The target was an RNA-binding S4 domain-containing protein from Arcanobacterium.

Target sequence: MEECALRLPVKLGQFLKIVNWAESGGEARALIQSGAVEVNGAPEIRHSHQLQEGDVVALKAENGMPAAAIDTYRLVAQ

Starting nanobody, numbered sequentially along the chain: QVQLQESGGGLVQAGGSLRLSCAASGNIGRILRMGWYRQAPGKERELVAGINNLGILKYADSVKGRFTISRDNAKNTVYLQMNSLKPEDTAVYYCAVYVLLRGSTVSVKEYWGQGTQVTVSS

Folding the sequences together gives this model.
């Protein structure tokens, strides 16, 4: 599992921009609200959700295979 | 609507090499990940190698040191160089592409190639 070292806590919307899953705050909010982003195995729809050390953030495809993620990061403190 | 054109599969002797290619075309949006999966008879499809939008590479443990994934961003093409092939590498190999599409909303779509057979004989 890939690790992402960054200053924590960080909002989920900011995280999407940091890892370039989204290019803007608006795109990040839309992607999060669509249910494509999971935190610790559960969909998170709040773009302002605070991420902590040890959190696992995954991006899922629409109609993708169950339990399969496109990308997954575990957050570690910098 | 993304079309995937795979090539490079076939029959090869153990110890041999093959190179797979997968070119993506069509309404490609922004590519978040490209990769190769394989499925042997009676087994689940497994990730072989992937490369994401930051250039981070990922390999299955069984292929590390033998297989190399690479991409040509200008051609939206991903390659899998397979060296030191073993009979246990025999499988159908699938290209997968994950794209972010923008329309009335934002979505992430996955597209799969038709698969190409790789057979490694002893």
């Amino acid at each position: 599992m890939e690790e992402c070292a960054l200053r924590l806590p960080v909002k989920l919307g900011q995280f999407l921009k940091i890892v370039n899953w989204a290019e803007s705050g608006g795109e990040a909010r839309a992607l999060i609200q669509s249910g494509a982003v999971e935190v610790n195995g559960a969909p998170e729809i709040r773009h302002s959700h605070q991420l902590q050390e040890g959190d696992v953030v995954a991006l899922k495809a629409e109609n993708g295979m169950p339990a399969a993620a496109i990308d997954t990061y575990r957050l570690v403190a910098q | 609507q993304v079309q995937l054109q795979e090539s490079g599969g076939g029959l090869v002797q153990a110890g041999g090499s093959l190179r797979l290619s997968c070119a993506a075309s069509g309404n490609i949006g922004r590519i978040l990940r490209m990769g190769w999966y394989r499925q042997a008879p009676g087994k689940e499809r497994e990730l072989v190698a992937g490369i994401n939008n930051l250039g981070i590479l990922k390999y299955a443990d069984s292929v590390k040191g033998r297989f190399t994934i690479s991409r040509d961003n200008a051609k939206n093409t991903v390659y899998l160089q397979m060296n030191s092939l073993k009979p246990e590498d025999t499988a159908v190999y699938y290209c997968a592409v994950y794209v972010l599409l923008r329309g009335s909303t934002v979505s992430v779509k996955e597209y799969w190639g038709q698969g190409t057979q790789v057979t490694v004989s002893s």

All structures and outcomes below came from computational prediction, not from experiment.

The first variant carried Leu100→Phe in CDR3, where leucine lay against target Glu27. Predicted binding was reduced relative to the parent, the starting nanobody. Phenylalanine also reached target Leu31, and binder Trp112 met target Met65, but binder Arg102 lost its salt bridge to target Glu23 and binder Val106 left Glu27. The ring may have crowded its neighbors.

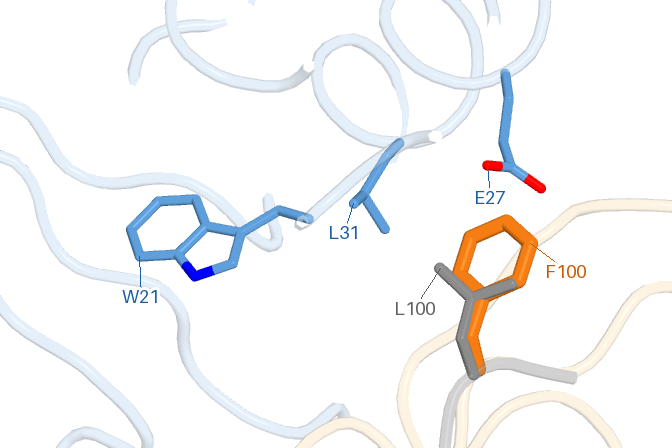
Leu100→Phe near target Trp21, Glu27 and Leu31, with the old side chain gray, the new one orange and target residues blue. Each close-up shows one of several predicted models, with close polar atoms joined by dashes; the text counts only contacts that most of the models share.

In Arg30→Asn/Leu54→Asp/Ile56→Val, the original CDR1 arginine hydrogen-bonded to the backbone of target Asn20 and Trp21 and paired with Glu23 and Glu27; the CDR2 residues Leu54 and Ile56 touched target Val19 and Glu2, respectively. The variant was predicted to bind far more weakly and could not be placed reliably. Removing a positive charge and adding a negative one plausibly suited this acidic surface poorly.

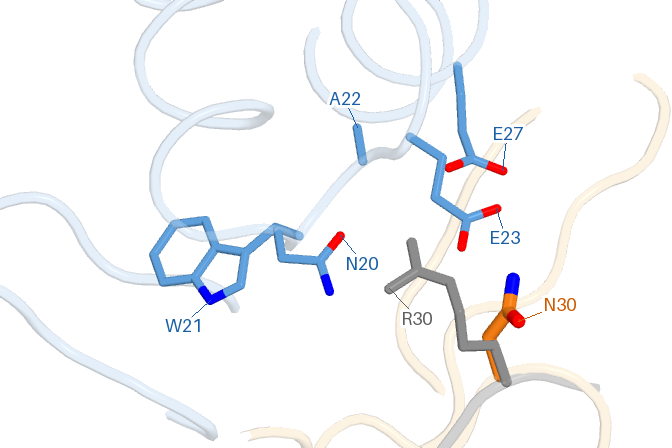
Arg30→Asn on the parent's pose, with target Asn20, Trp21, Glu23 and Glu27.

Leu32→Trp/Arg33→Ile/Val108→Tyr replaced a CDR1 leucine that grazed the target, an arginine touching target Ile70 and paired with Asp71, and a CDR3 valine lying against target Ala61 and Ile70, its backbone bonded to Glu62. Expected affinity fell sharply. No dependable binding mode emerged, perhaps because two large aromatics could not be accommodated.

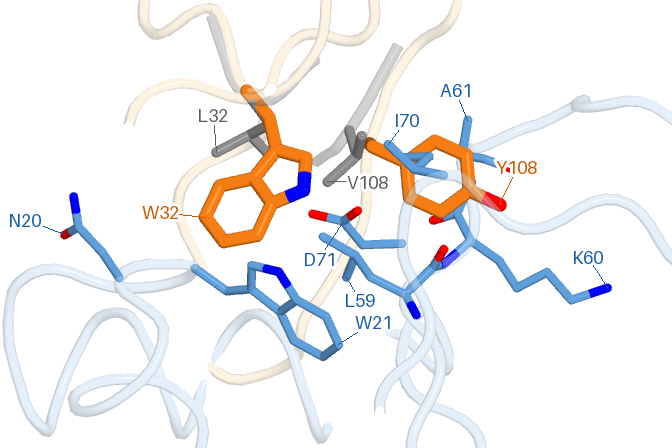
Val108→Tyr and Leu32→Trp on the parent's pose, near target Trp21, Leu59, Ala61 and Ile70.

Arg33→Phe alone replaced the arginine that packed against target Ile70, hydrogen-bonded to its backbone and paired with Asp71. Predicted binding was improved, and this variant became the parent. Phenylalanine retained the packing on Ile70, while binder Lys58 took over the salt bridge to Asp71. Position 33 therefore did not seem to need a charge.

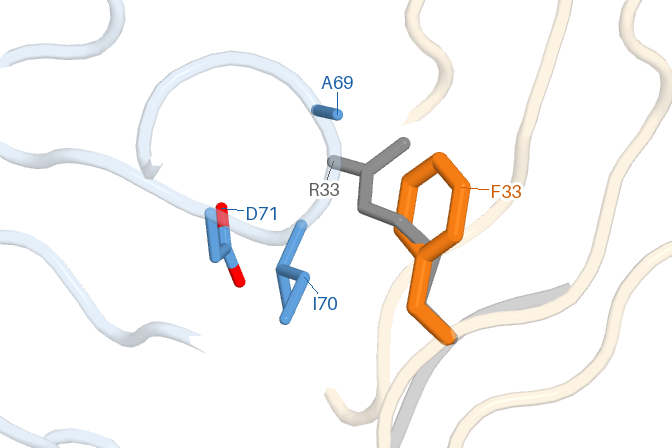
Arg33→Phe beside target Ala69, Ile70 and Asp71.

Asn53→Val/Lys109→Leu removed CDR2 hydrogen bonds to the backbone of target Val19 and Asn20, and a CDR3 salt bridge to target Glu62. The pair was predicted to stabilize the complex and was carried forward. Val53 rested on Asn20, whereas Leu109 found no persistent partner; binder Arg30 gained a hydrogen bond to Asn20 but lost its pairing with Glu27. A closer fit around Asn20 may have helped, although neither mutation was tested alone.

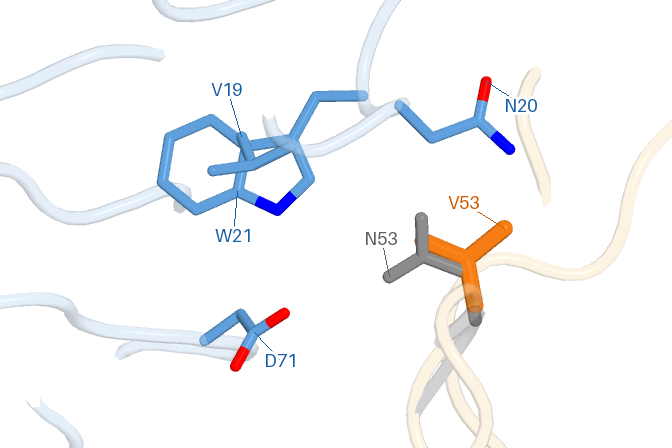
Asn53→Val near target Val19, Asn20 and Trp21.

Phe33→Arg restored the original residue where the ring had covered target Ile70. Predicted binding was essentially unchanged, and the parent kept phenylalanine. Arginine also packed on Ile70 but did not pair with target Asp71, and binder Lys58 lost that salt bridge too. Either side chain apparently supplied enough nonpolar surface in this background.

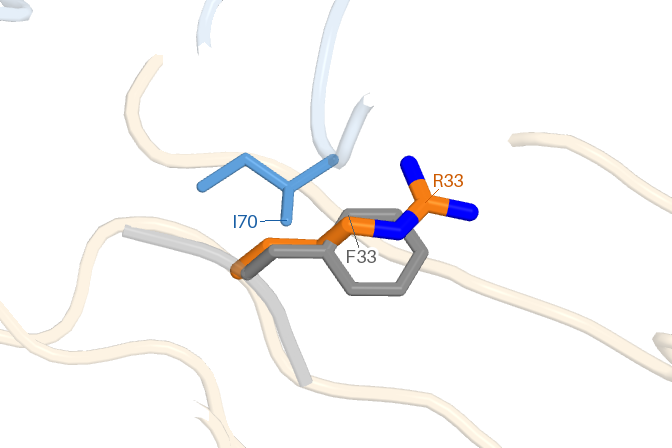
Phe33→Arg beside target Ile70.

Arg30→His/Asn52→His altered the arginine bonded to target Asn20, Trp21 and Glu23, and a CDR2 asparagine hydrogen-bonded to target Asp71 and Tyr73. This variant underperformed badly in silico, leaving its position on the target uncertain. Histidine, shorter than arginine and mostly neutral, probably could not reproduce the network at position 30, though the second mutation may also have contributed.

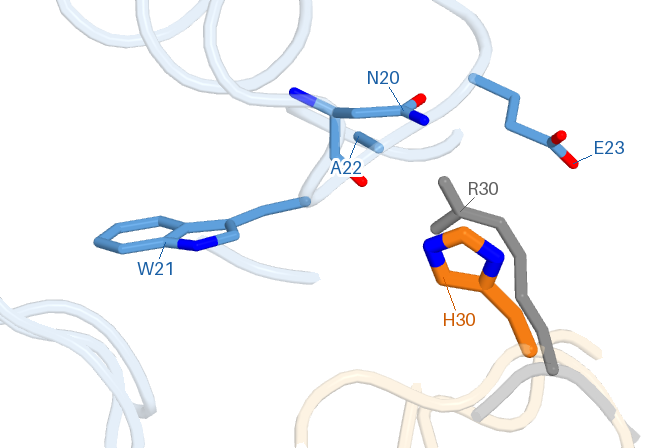
Arg30→His on the parent's pose, with target Asn20, Trp21 and Glu23.

In Leu32→Phe/Lys58→Pro/Thr105→Ala, the leucine had skimmed target Asn20, Trp21 and Leu59, the lysine had paired with target Asp71, and the CDR3 threonine had brushed target Ala30. A large loss of affinity was predicted. Phe32 packed against Trp21 and Leu59, but neither Pro58 nor Ala105 held a contact. Proline removed the salt bridge and may have distorted the CDR2 backbone.

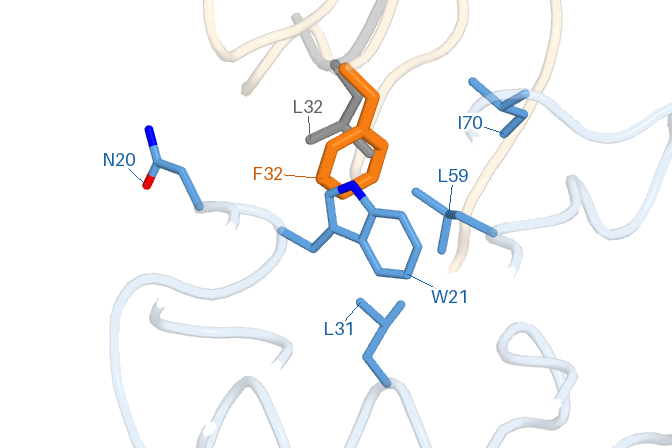
Leu32→Phe near target Asn20, Trp21 and Leu59.

Arg30→Ile/Ile56→Phe/Ser107→His changed the arginine engaging target Asn20, Trp21 and Glu23, the isoleucine against target Glu2 and Tyr73, and a CDR3 serine hydrogen-bonded to target Glu62. The combination was predicted to destabilize the complex severely, and no trustworthy pose was obtained. Isoleucine could supply neither the side-chain hydrogen bonds nor the charge of Arg30, one possible cause among three.

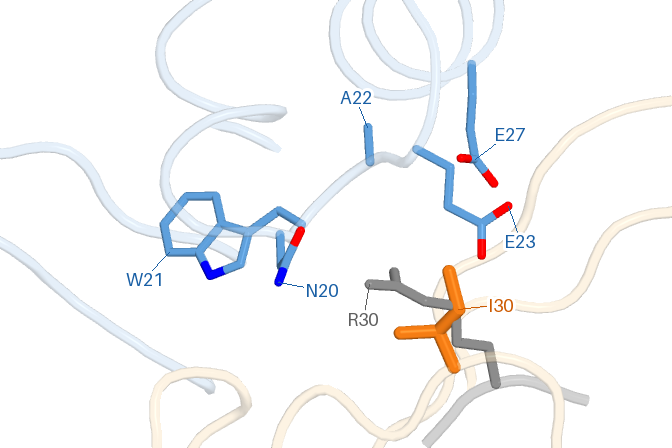
Arg30→Ile near target Asn20, Trp21, Glu23 and Glu27.

Arg30→Tyr/Ile56→Lys/Arg102→Asn replaced both arginines paired with target Glu23, the latter also paired with Glu27, and the isoleucine against target Glu2 and Tyr73. Weaker binding was predicted. Tyr30 kept a hydrogen bond to the target Asn20 backbone, Asn102 hydrogen-bonded to Glu27, and Lys56 formed a salt bridge with Glu2. These contacts apparently did not offset the lost pairing with the two acids.

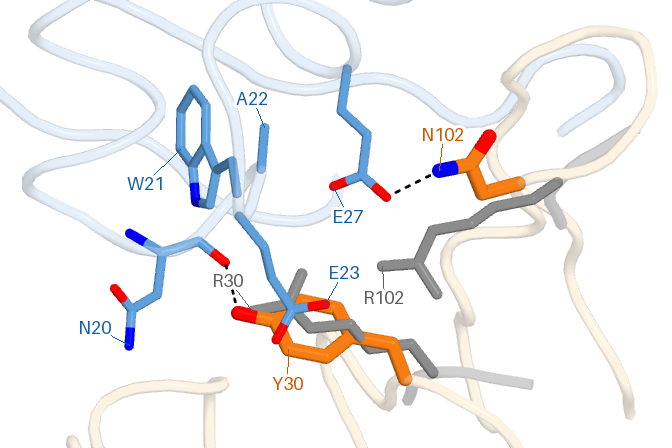
Arg30→Tyr and Arg102→Asn near target Asn20, Glu23 and Glu27.

In Phe33→Arg/Lys58→Tyr/Tyr98→Leu, the phenylalanine had touched target Ile70, the lysine target Asp71, and the CDR3 tyrosine target Ala61 and Ile70. The variant was predicted to bind much more tightly and became the parent. Arg33 paired with Asp71 and packed on Ile70, Tyr58 covered target Ala69 and Ile70, and Leu98 made only glancing contact. Binder Asn52 moved from Asp71 to Ile70, and binder Val108 gained target Ala36 and Leu59. Since Phe33→Arg alone had been neutral, the gain probably required one or both other mutations, perhaps through better burial of Ile70.

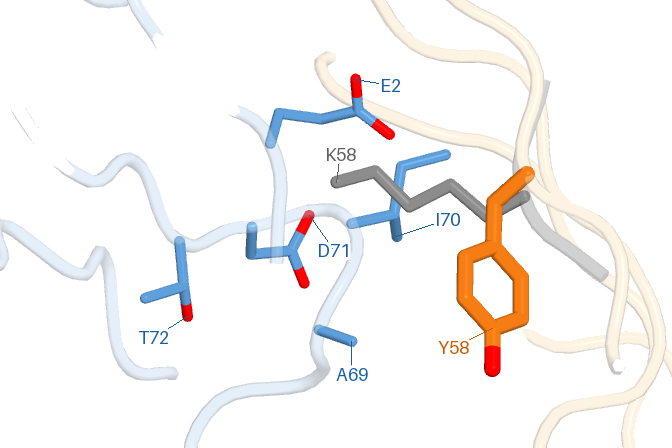
Lys58→Tyr beside target Ala69, Ile70 and Asp71.

Ile51→Val/Leu54→Ile/Leu100→Tyr changed a CDR2 residue grazing target Ile70, a leucine on target Val19 and Asn20, and a leucine on target Glu27 and Leu31. It underperformed the parent in silico. Val51 and Tyr100 preserved their predecessors' contacts, but Ile54 lost Val19. That loss may have mattered, as may the ring at position 100, where phenylalanine had also been unfavorable.

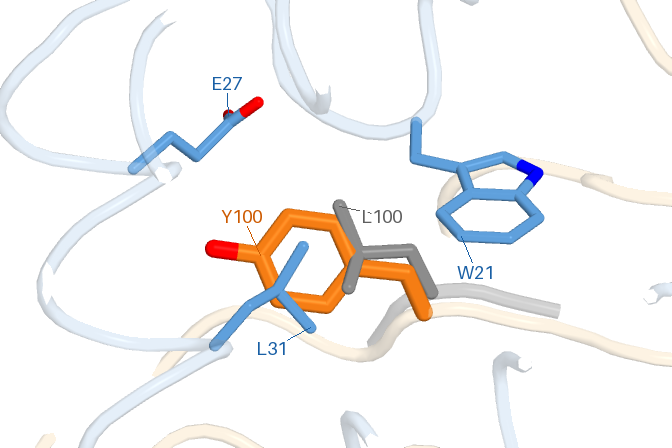
Leu100→Tyr near target Trp21, Glu27 and Leu31.

Val53→Ala/Leu98→Thr shortened the valine on target Asn20 and the leucine loosely adjoining target Leu59, Ala61 and Asp71. Predicted binding was greatly reduced. Ala53 still touched Asn20 and added a backbone hydrogen bond, while Thr98 only grazed Ala61. Binder Arg30 lost a hydrogen bond to Asn20 but regained target Glu27, and binder Ile56 left target Tyr73. The smaller side chains may have underfilled the interface.

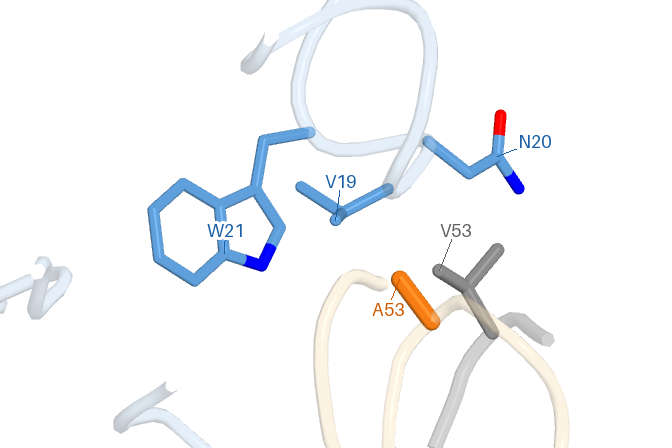
Val53→Ala near target Val19, Asn20 and Trp21.

Tyr58→Glu replaced the ring covering target Ala69 and Ile70. This single mutation was expected to reduce affinity substantially. Glutamate only brushed target Met1, and binder Arg33 and Asn52 also lost their packing on Ile70. The tyrosine thus appeared to support a nonpolar cluster, and a negative charge near target Asp71 may have added repulsion.

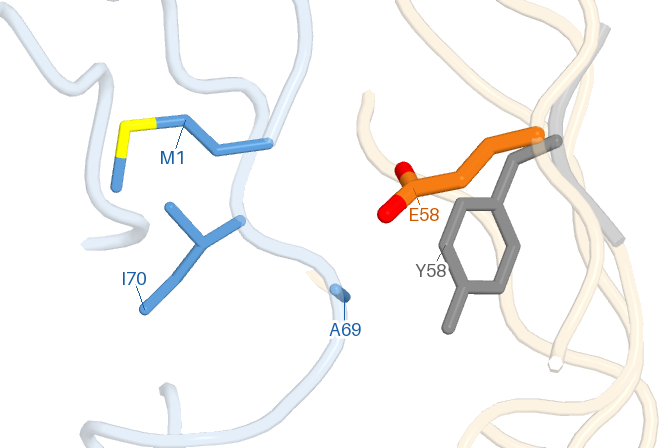
Tyr58→Glu with target Met1, Ala69 and Ile70.

Leu109→Tyr/Glu110→Thr altered a leucine that now lay against target Glu62 and a CDR3 glutamate at the fringe of target Ala61 and Asn63. Marked destabilization of the complex was predicted. Tyr109 hydrogen-bonded to Glu62 and Thr110 made a backbone hydrogen bond to Asn63, but binder Leu54, Leu100 and Val108 lost target Asn20, Leu31 and Ala36, respectively. The peripheral bonds may have drawn the nanobody away from more valuable packing.

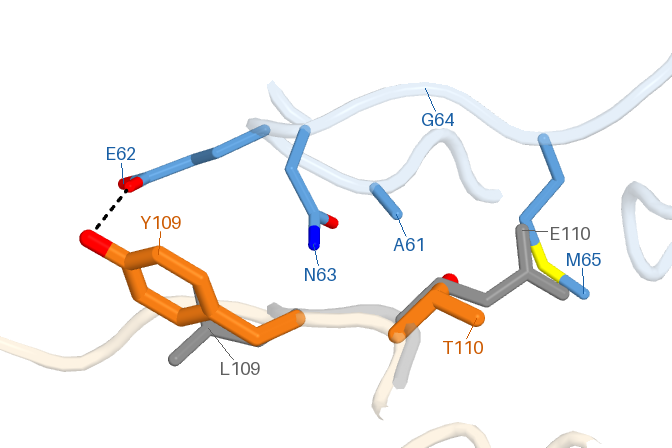
Leu109→Tyr and Glu110→Thr near target Ala61, Glu62 and Asn63.

Gly50→Ser/Leu57→Ser/Arg102→Tyr changed two CDR2 residues in marginal contact with target Ile70 and Glu2, and the arginine paired with target Glu23 and Glu27. The modelled complex was far weaker. Neither serine held a contact, and Tyr102 hydrogen-bonded to and packed on Glu27 without replacing the salt bridges. Binder Tyr58 also lost Ile70, so both the missing charge and a disturbed CDR2 were plausible causes.

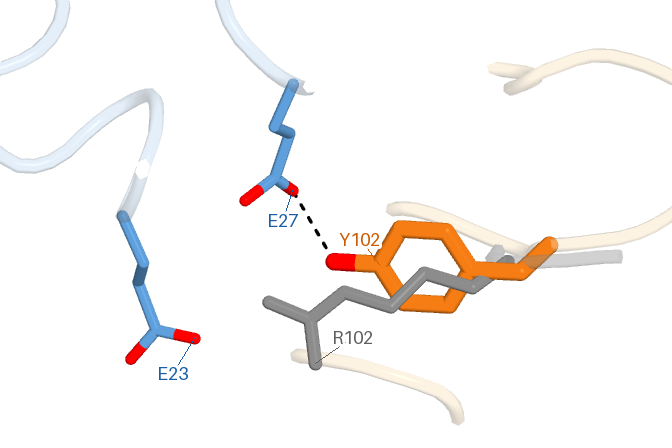
Arg102→Tyr beside target Glu23 and Glu27.

Leu109→Gln replaced the leucine resting on target Glu62. Predicted binding stayed about the same, and the parent was retained. Glutamine hydrogen-bonded to Glu62 while binder Ser107 lost its own bond to that residue, suggesting an even exchange.

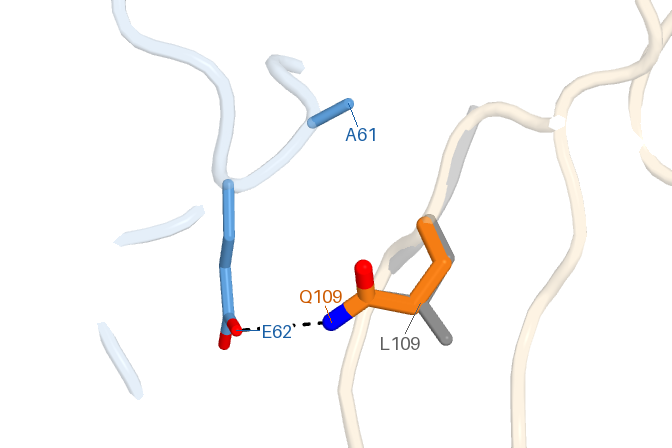
Leu109→Gln near target Ala61 and Glu62.

The best design overall carried Asn53→Val/Lys58→Tyr/Tyr98→Leu/Lys109→Leu, with Arg33 restored. It had a confidently modelled interface and was predicted to bind much more tightly than the starting nanobody.

Final sequence: QVQLQESGGGLVQAGGSLRLSCAASGNIGRILRMGWYRQAPGKERELVAGINVLGILYYADSVKGRFTISRDNAKNTVYLQMNSLKPEDTAVYYCAVLVLLRGSTVSVLEYWGQGTQVTVSS

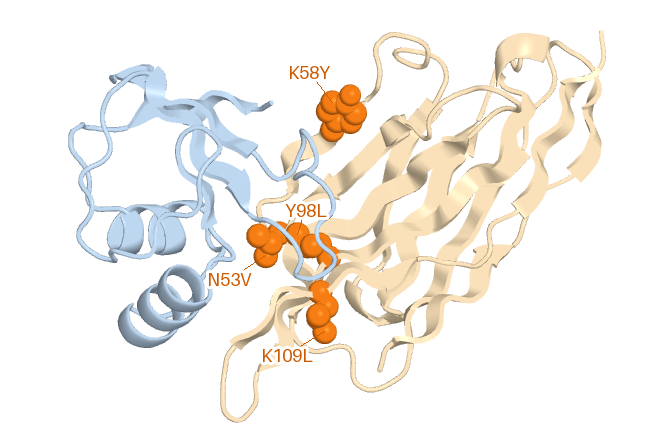
The final complex, with the target pale blue, the binder pale orange and side chains differing from the start as orange spheres.

The predictions favored a binder that combined positive charge at the target's acidic patch with close nonpolar packing. Binder Arg30 engaged target Asn20, Trp21 and Glu23, and binder Arg102 paired with Glu23 and Glu27; every variant lacking either fared worse, although all carried other mutations. Target Ile70 was best covered by binder Tyr58 together with Arg33, Asn52 and framework Leu47, with Arg33 also neutralizing target Asp71.

Elsewhere, medium-sized aliphatic side chains were favored: binder Val53 and Leu54 around target Val19 and Asn20, Ile56 against target Glu2 and Tyr73, Leu100 and Val106 against target Leu31, and Val108 against target Ala36, Leu59 and Ala61, with its backbone bonded to Glu62. Position 109 accepted leucine or glutamine. The predictions disfavored glutamate at 58 and phenylalanine at 100 and, less certainly because mutations were combined, proline at 58, aromatics at 32 and 108, smaller residues at 53 and 98, and peripheral hydrogen bonds gained at the expense of packing.